# Fitting an antibody Fv to a helical face of a bacterial transporter

The site on this bacterial transporter, of which the sequence here may be a single domain, posed a problem of mixed chemistry. Its largely helical surface set aromatic and aliphatic side chains among hydroxyl groups and charges. An antibody had to cover the greasy parts while leaving each polar neighbour either a partner or access to water.

Target sequence: MEQQSKDPLHGKRLDAILEELVEYYNGFEKLGEQINIKCFTDNPSISSSLKFLRKTPWARTKVESLYLFVLRQKKRDKGN

Starting Fv: VH: QITLKESGPTLVKPTQTLTLTCTFSGFSLSTRGVGVSWIRQPPGKALEWLASIWSNDYISYNPSLKSRLTVTKDTSKNQVVLTMTNMDPVDTATYYCARMVSFYFNYWGQGTLVTVSS VL: DIQMTQSPSSLSTSVGDRVTITCRASQDISIFLAWYQQKPGKAPKLLIYDIDNLQSGVASRFSGSGSGTDFTFTISSLQPEDVATYFCQQYNSIPLTFGQGTKLEIK

Here is the predicted structure of the unmutated complex.
């Protein structure tokens, strides 16, 4: 049987992740500098980005990785 | 416990087609966000990524080798198969399959050396 | 293609020493950088992903840092079992590419 590995983002909605990233980077332009994909650079919106990410696993994984990195940065900054 | 193992011929003649099978256990390609990749390492050289296949059937190939590569999966058998056409002595390498979760490779098979020689 | 260049190509140092290996990307790869350990005749082992995130089961003496194009891998106190080749991998864009490796030895 497949051994289950806990998703580190279990219970976290992708739209919430996107909203937080867009806020952290002050817009889709700066977010697109971190992850250079068309859904962030060409007439971006939360809705269009969600649609693309849900069907594109390599892109979704990059977004989730960036979000976890941002959370680690925030923890380090507060621990300072 | 996650394991992967490569199987197939260890000696191939130039121009022949190489077929390698990755058999894995401890995870399934029915699980969202998981994939299997093929990576090779020529003796004494850097690793080279070949191809990836995701649980949702999305496939990526190294563009420099795309015309020679085909990757397929059989989820019920926990297998991924790589086919590489028109083998040449420069393709001599250790071939690995690896579990891919987030664009990096968290579990690797032990590798199989494939020698391409007359 | 994004080229990954490691420095140094080899390193010989003593047990207990701090080890630093660098990796430079030819283009900005954001955070999408992993480090692997490979012992002779063995498959690579993932140590660090997303610059500084330690893989489960990996010793805490291993760490990573950096941003954009310049990345550093550190062993805080070298142990005998750390003799291996270490290399980085970018996963910002296809093709996925690896550094040429740094061979670490104990003198």
């Amino acid at each position: 049987m497949e051994q289950q590995s806990k998703d580190p983002l279990h219970g976290k909605r992708l739209d919430a992740i996107l909203e937080e990233l867009v806020e952290y980077y002050n817009g889709f332009e700066k977010l697109g500098e971190q992850i250079n994909i068309k859904c962030f650079t060409d007439n971006p919106s939360i809705s269009s980005s969600l649609k693309f990410l849900r069907k594109t696993p390599w892109a979704r994984t990059k977004v989730e990785s960036l979000y976890l990195f941002v959370l680690r940065q925030k923890k380090r900054d507060k621990g300072n | 416990q996650i394991t992967l193992k490569e199987s197939g011929p260890t000696l191939v003649k130039p121009t022949q087609t190489l077929t390698l099978t990755c058999t894995f256990s401890g995870f399934s390609l029915s699980t969202r966000g998981v994939g299997v990749s093929w990576i090779r390492q020529p003796p004494g050289k850097a690793l080279e990524w070949l191809a990836s296949i995701w649980s949702n059937d999305y496939i990526s190939y190294n563009p420099s080798l795309k015309s020679r590569l085909t990757v397929t999966k059989d989820t019920s058998k926990n297998q991924v198969v790589l086919t590489m056409t028109n083998m040449d002595p420069v393709d001599t390498a250790t071939y690995y399959c690896a579990r891919m979760v987030s664009f990096y490779f968290n579990y690797w098979g032990q590798g199989t050396l494939v020698t391409v020689s007359s | 293609d994004i080229q990954m260049t490691q420095s140094p190509s080899s390193l010989s140092t003593s047990v207990g020493d701090r080890v630093t290996i660098t990796c430079r990307a030819s283009q900005d790869i954001s955070i999408f950088l992993a480090w692997y350990q490979q012992k002779p005749g063995k498959a690579p082992k993932l140590l660090i992903y997303d610059i500084d995130n330690l893989q489960s089961g990996v010793a805490s003496r291993f760490s990573g840092s950096g941003s954009g194009t310049d990345f550093t891998f550190t062993i805080s106190s070298l142990q005998p079992e750390d003799v291996a080749t270490y290399f980085c991998q970018q996963y910002n864009s296809i093709p996925l590419t690896f550094g040429q490796g740094t061979k670490l030895e104990i003198k």

All structures were modelled, so every effect on binding described here is a prediction rather than a measurement. Numbering runs sequentially along each chain and follows no antibody scheme. Each design made one substitution in the best design so far and was compared with it.

## Heavy-chain F103L

Heavy-chain F103L, in CDR-H3, was predicted to be beneficial and was carried forward. The phenylalanine had rested against target W58, and the leucine did the same. Since the partner was unchanged, the contacts did not explain the gain, although a smaller, more flexible hydrophobe may have settled more easily against the indole.

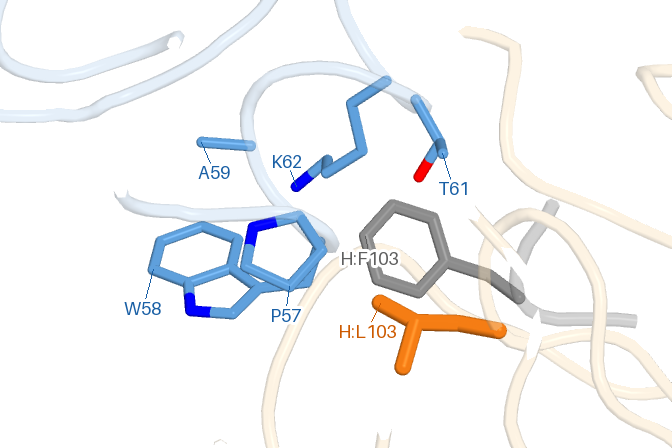
Heavy-chain F103L, with the old side chain in gray, the new one in orange, and target residues including W58 and K62 in blue. Throughout, dashed lines are the polar contacts of just the one model drawn; the text follows the consensus of the predictions, so the two can differ.

## Heavy-chain N56R

With heavy-chain N56R, in CDR-H2, the Fv was predicted to bind far more weakly, so asparagine stayed. It had lain against target P57 and hydrogen-bonded to the backbone of target K55, whereas the arginine could not be placed reliably. A long cation may be unwelcome near target R54, K55 and R60, but so uncertain a model could not establish that.

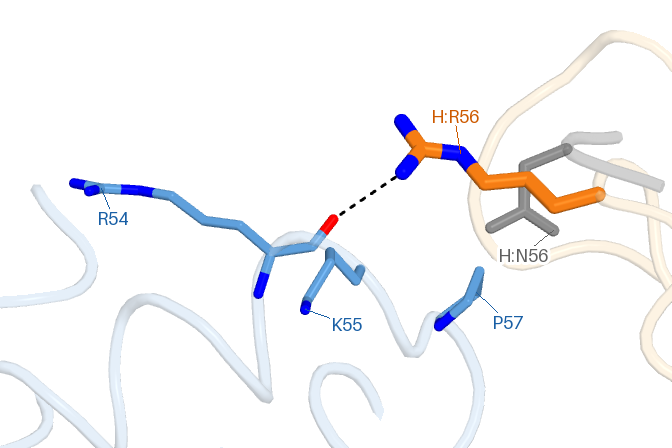
Heavy-chain N56R near target R54, K55 and P57.

## Light-chain N53A

Light-chain N53A, in CDR-L2, came out ahead in the prediction and joined heavy-chain F103L in the best design so far. The asparagine had leaned on target R72, which the alanine only grazed. Less contact was thus favored, perhaps because the amide had crowded the arginine or shed water without enough in return.

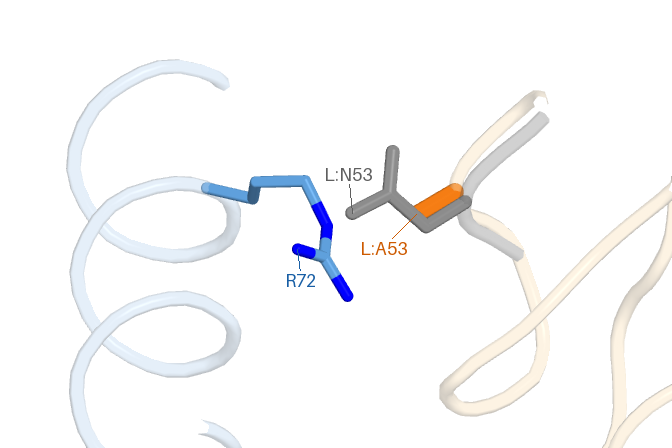
Light-chain N53A beside target R72.

## Heavy-chain S102H

The CDR-H3 substitution heavy-chain S102H was predicted to be neutral and was not adopted. Histidine preserved the serine's hydrogen bond to target S65, and it also lay against target T61 and bonded to its backbone. Meanwhile, light-chain D50 lost its own hydrogen bond to target S65, so the gains and the loss may have cancelled.

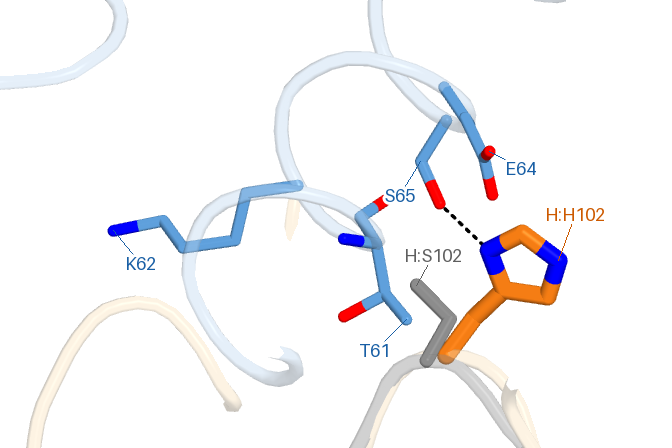
Heavy-chain S102H with target T61, K62, E64 and S65.

## Light-chain D50E

Lengthening a CDR-L2 acid by one methylene, light-chain D50E, was predicted to be deleterious, and aspartate was retained. Both acids hydrogen-bonded to target S65 and had a backbone hydrogen bond with target R72. Glutamate added packing against that serine and a salt bridge to that arginine, so the contacts alone would have suggested an improvement. Accommodating and ordering the longer side chain may have cost more than they returned.

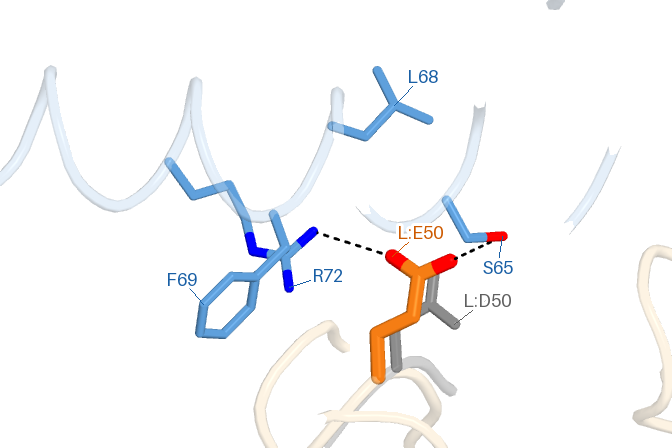
Light-chain D50E among target S65, L68, F69 and R72.

## Light-chain I31L

The design with light-chain I31L, in CDR-L1, came out behind in the prediction and was set aside. Either isomer sat against target L66 and F69, leaving no lost contact to blame. Isoleucine branches nearer the backbone than leucine does, and that stiffer shape possibly matched this hydrophobic patch better.

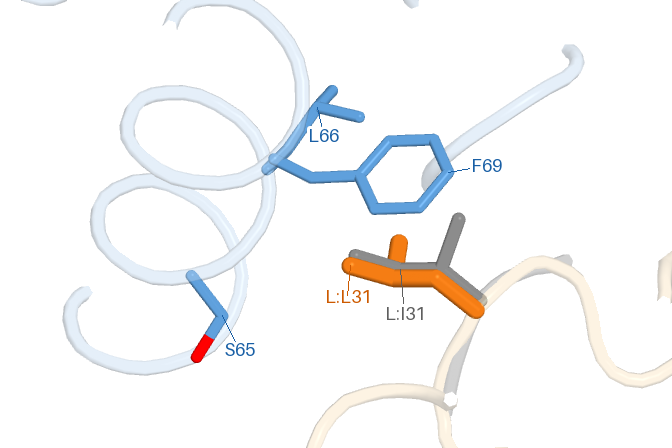
Light-chain I31L facing target S65, L66 and F69.

## Light-chain A53R

Weaker binding was predicted for light-chain A53R, and alanine kept its place in CDR-L2. Where the methyl group had hardly reached target R72, the arginine pressed against it and brought like charges together. Light-chain D50 lost its backbone hydrogen bond with target R72, light-chain S30 lost its bond to the backbone of target Q34, and heavy-chain R32 came off target R60. Repulsion plausibly unsettled the interface well beyond the substituted residue.

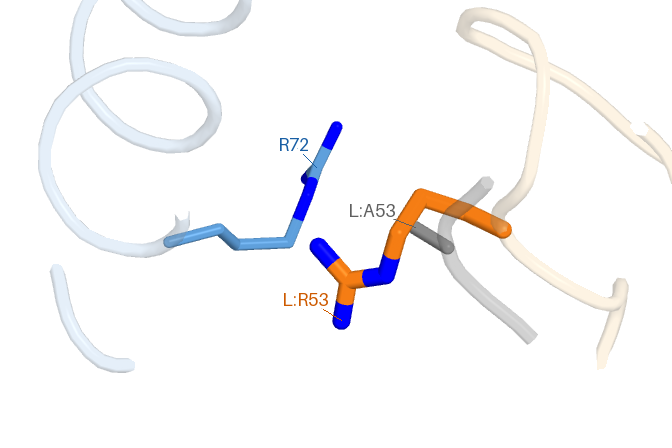
Light-chain A53R next to target R72.

## Heavy-chain W54Y

Heavy-chain W54Y, an exchange of aromatics in CDR-H2, was predicted to be deleterious and was dropped. Tryptophan had spread across target P57, W58 and T61, while tyrosine made no lasting contact with the target. The broad fused ring was probably what spanned this patch, and a phenol could not stand in for it.

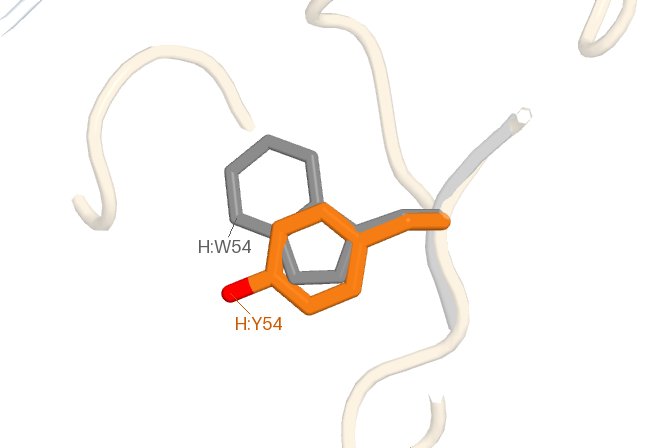
Heavy-chain W54Y, with the old binder laid onto the new pose and no target residue near enough to be drawn.

## Heavy-chain N56E

An Fv carrying heavy-chain N56E, in CDR-H2, was predicted to bind more tightly and became the best design so far. Glutamate lay against target P57 as asparagine had, while heavy-chain R32 lost its packing with target R60 and its salt bridge to target E64. These contacts did not account for the improvement. General attraction to the nearby basic residues of the target was a reasonable inference, and it would also fit the poor showing of arginine here.

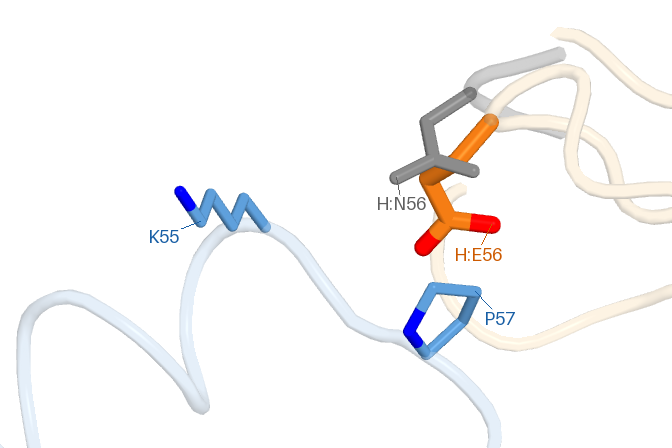
Heavy-chain N56E alongside target K55 and P57.

## Light-chain D50M

Light-chain D50M, in CDR-L2, fell behind in the prediction and was not kept. Methionine touched target S65 and L68 but gave up the aspartate's hydrogen bond to target S65 and its backbone hydrogen bond with target R72. Elsewhere, heavy-chain E56 gained a salt bridge to target R60, and heavy-chain S102 met target T61. Those additions apparently could not compensate for removing a short polar side chain.

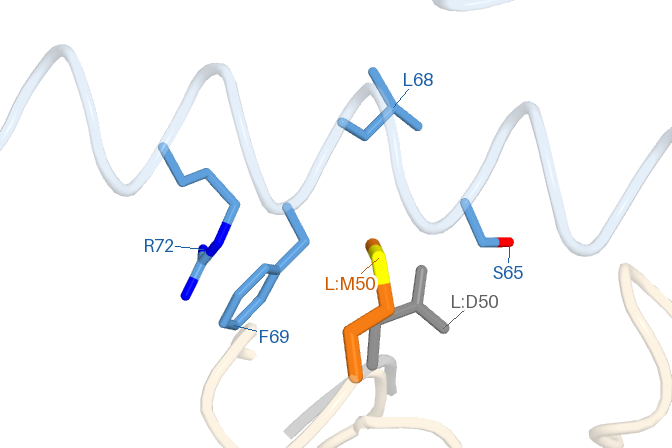
Light-chain D50M with target S65, L68, F69 and R72.

## Light-chain F32Y

Adding a hydroxyl in CDR-L1 through light-chain F32Y was predicted to be neutral, so phenylalanine remained. Both rings nestled against target I35 and K62, and tyrosine also hydrogen-bonded to the backbone of that lysine. A hydroxyl must trade bonds with water for any it makes at an interface, and here the trade may have been about even.

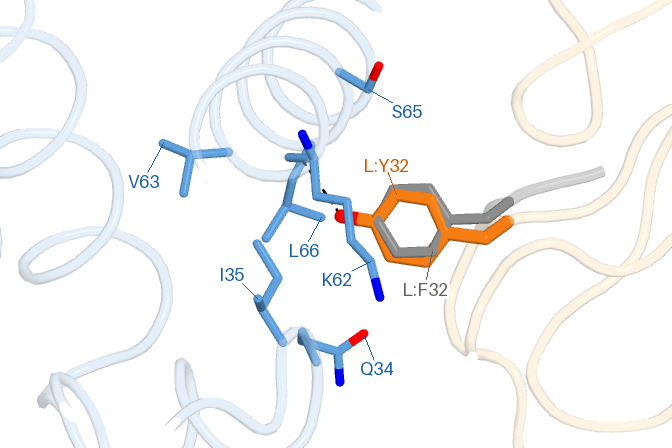
Light-chain F32Y amid target residues including Q34, I35, K62 and L66.

## Heavy-chain S102H in the presence of N56E

Heavy-chain S102H, now made alongside heavy-chain E56, was predicted to be beneficial and was carried forward. Histidine again maintained the serine's hydrogen bond to target S65 and added packing and a backbone hydrogen bond at target T61. This time it also reached target E64, no loss appeared elsewhere, and heavy-chain E56 gained a salt bridge to target R60.

Only heavy-chain N56E distinguished this background from the one in which histidine had been neutral. That suggested the two positions cooperated, perhaps through a small adjustment in how the heavy chain sat on the helix.

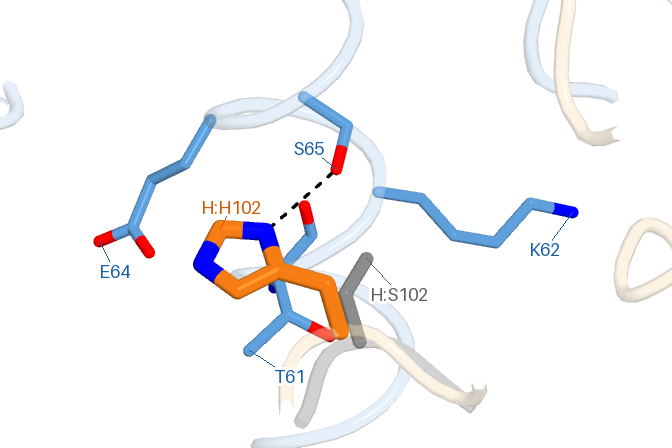
Heavy-chain S102H beside target T61, K62, E64 and S65.

## Heavy-chain F27K

The prediction put heavy-chain F27K, in CDR-H1, behind the best design so far, and phenylalanine stayed. Neither side chain made a persistent contact with the target. Even so, heavy-chain E56 lost its salt bridge to target R60 and light-chain I31 left target S65, while heavy-chain R32 gained a salt bridge to target E64. The effect was presumably indirect, since an aromatic residue at this position often supports the fold of the loop.

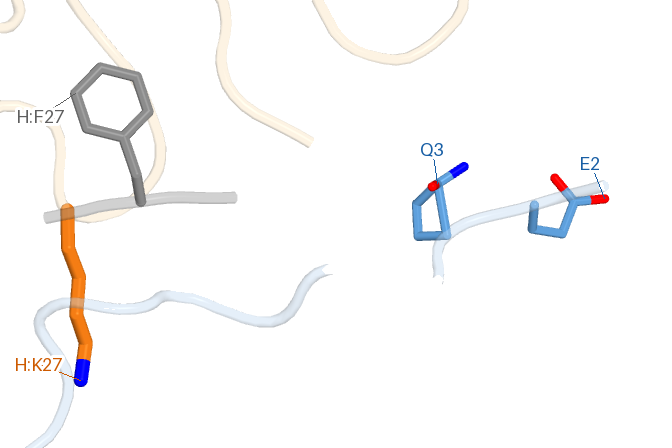
Heavy-chain F27K with target E2 and Q3.

## Light-chain D50E in the presence of heavy-chain N56E + S102H

In this background, light-chain D50E was predicted to be strongly deleterious and was again rejected. Glutamate kept the aspartate's backbone hydrogen bond with target R72, added a salt bridge to it, and both touched and hydrogen-bonded to target S65. Heavy-chain R32 also paired with target E64.

The losses lay in CDR-H3. Heavy-chain H102 gave up its bond to target S65 and exchanged packing at target T61 for hydrogen bonding, and heavy-chain L103 came away from target W58. The longer acid may have competed with histidine for the serine, which would explain a larger penalty than before.

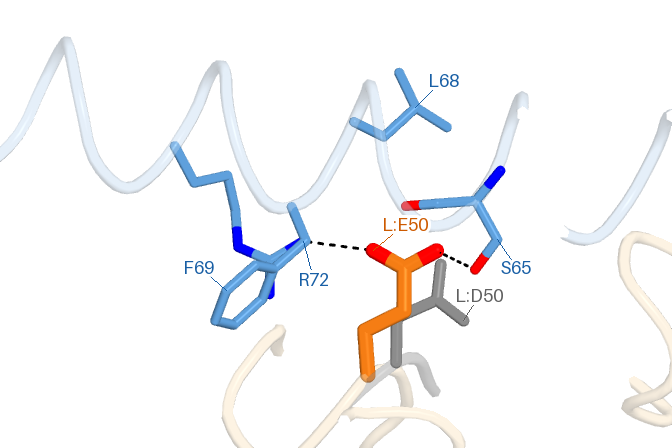
Light-chain D50E near target S65, L68, F69 and R72.

## Light-chain A53S

With light-chain A53S in CDR-L2, the Fv was predicted to bind more weakly, and alanine was retained. Serine hydrogen-bonded to target R72, which alanine had merely brushed, and no loss of contact explained the result. Asparagine, arginine and serine had all engaged that residue more than alanine did, and all had fared worse. Target R72 may have been best left free for its acidic partners on the same loop.

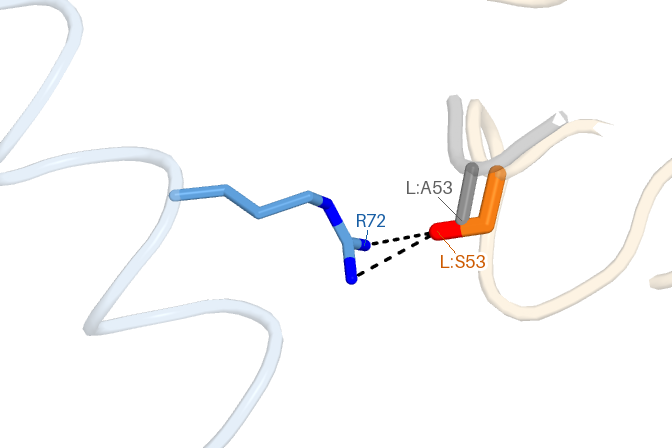
Light-chain A53S adjacent to target R72.

## Light-chain D52T

Light-chain D52T, in CDR-L2, came out far behind in the prediction and was discarded. Aspartate had formed salt bridges with target R72 and R76, whereas threonine found no stable partner. Light-chain D50 switched from a backbone hydrogen bond to a salt bridge with target R72, and heavy-chain R32 paired with target E64. However, heavy-chain E56 parted from target R60, as did light-chain I31 from target S65. Removing the carboxylate that served both arginines was the likeliest cause of the decline.

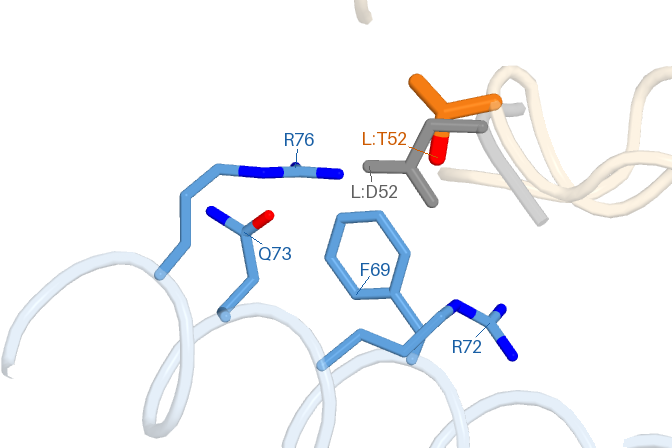
Light-chain D52T with target F69, R72, Q73 and R76.

## Heavy-chain H102W

Much weaker binding was predicted for heavy-chain H102W, so histidine remained in CDR-H3. Tryptophan still covered target T61 and E64, but the hydrogen bonds to the target's T61 backbone and to its S65 disappeared. Light-chain I31 also lost touch with that serine. The position seemed to reward a compact ring with suitably placed polar atoms more than extra aromatic surface.

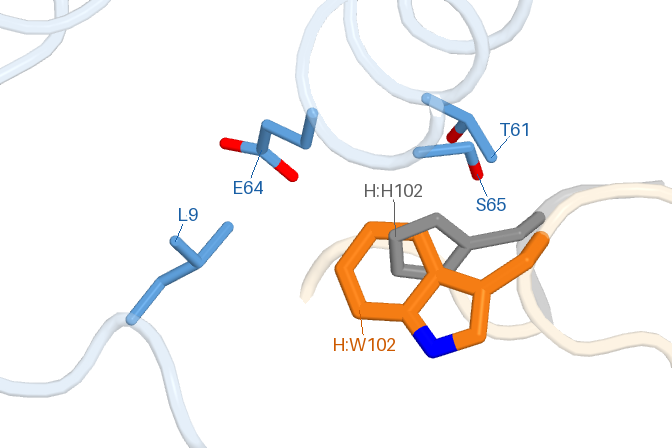
Heavy-chain H102W among target L9, T61, E64 and S65.

## Light-chain D52G

Removing a CDR-L2 side chain with light-chain D52G was predicted to be deleterious, and aspartate stayed. The salt bridges to target R72 and R76 vanished, glycine held no contact of its own, and the Fv shifted on the target. Light-chain A53 moved against target R72, and light-chain D50 traded its backbone hydrogen bond with that arginine for a salt bridge. Heavy-chain H102 slipped off target E64, and light-chain I31 off target S65. As with threonine, the neighbouring acid appeared unable to replace the missing one.

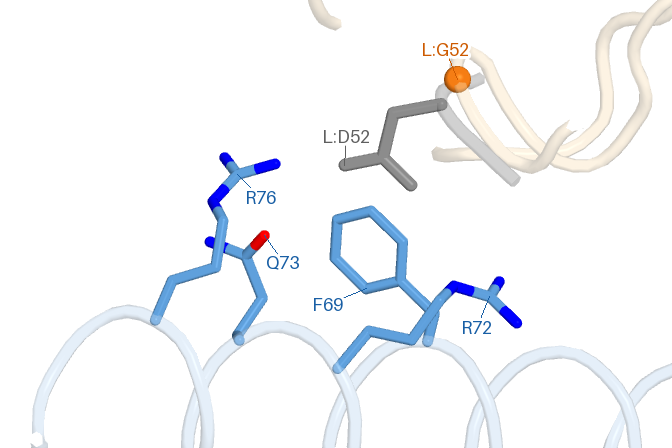
Light-chain D52G near target F69, R72, Q73 and R76.

## Heavy-chain N56E + S102H + F103L with light-chain N53A

The best design overall combined heavy-chain N56E + S102H + F103L with light-chain N53A. It came out far ahead of the starting Fv in the prediction, and its interface was modelled with confidence.

Final Fv: VH: QITLKESGPTLVKPTQTLTLTCTFSGFSLSTRGVGVSWIRQPPGKALEWLASIWSEDYISYNPSLKSRLTVTKDTSKNQVVLTMTNMDPVDTATYYCARMVHLYFNYWGQGTLVTVSS VL: DIQMTQSPSSLSTSVGDRVTITCRASQDISIFLAWYQQKPGKAPKLLIYDIDALQSGVASRFSGSGSGTDFTFTISSLQPEDVATYFCQQYNSIPLTFGQGTKLEIK

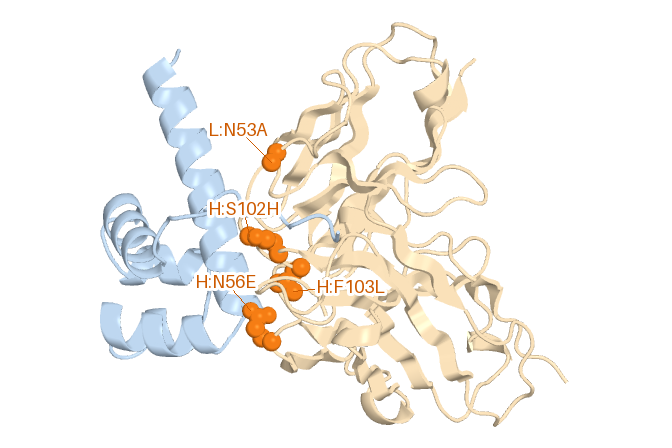
The whole final complex, with the target in pale blue, the Fv in pale orange, and the side chains that differ from the start as orange spheres.

## What this target asked of a binder

Around target P57 and W58, the predictions favored a broad tryptophan at heavy-chain 54 and leucine over phenylalanine at heavy-chain 103. Beside that patch, they preferred glutamate at heavy-chain 56, within reach of target R60. With that acid present, they favored histidine at heavy-chain 102, where it could both pack and hydrogen-bond along target T61, E64 and S65.

On the light chain, they favored isoleucine at 31 against target L66 and F69, and accepted phenylalanine or tyrosine at 32. Target R72 and R76 were best served by aspartate at light-chain 52, flanked by another aspartate at 50 and an unobtrusive alanine at 53. Heavy-chain R32 and Y58 and light-chain S30, I51 and N92 also lined the interface, but they were never varied.

The predictions argued against arginine at heavy-chain 56 or light-chain 53, where it faced basic target residues, and against removing the acid at light-chain 52. They also disfavored longer side chains at light-chain 50, tryptophan at heavy-chain 102, and lysine in place of heavy-chain F27. An extra hydrogen bond or salt bridge was an unreliable guide by itself: the models favored side chains whose size and charge suited both the target and their neighbours in the antibody.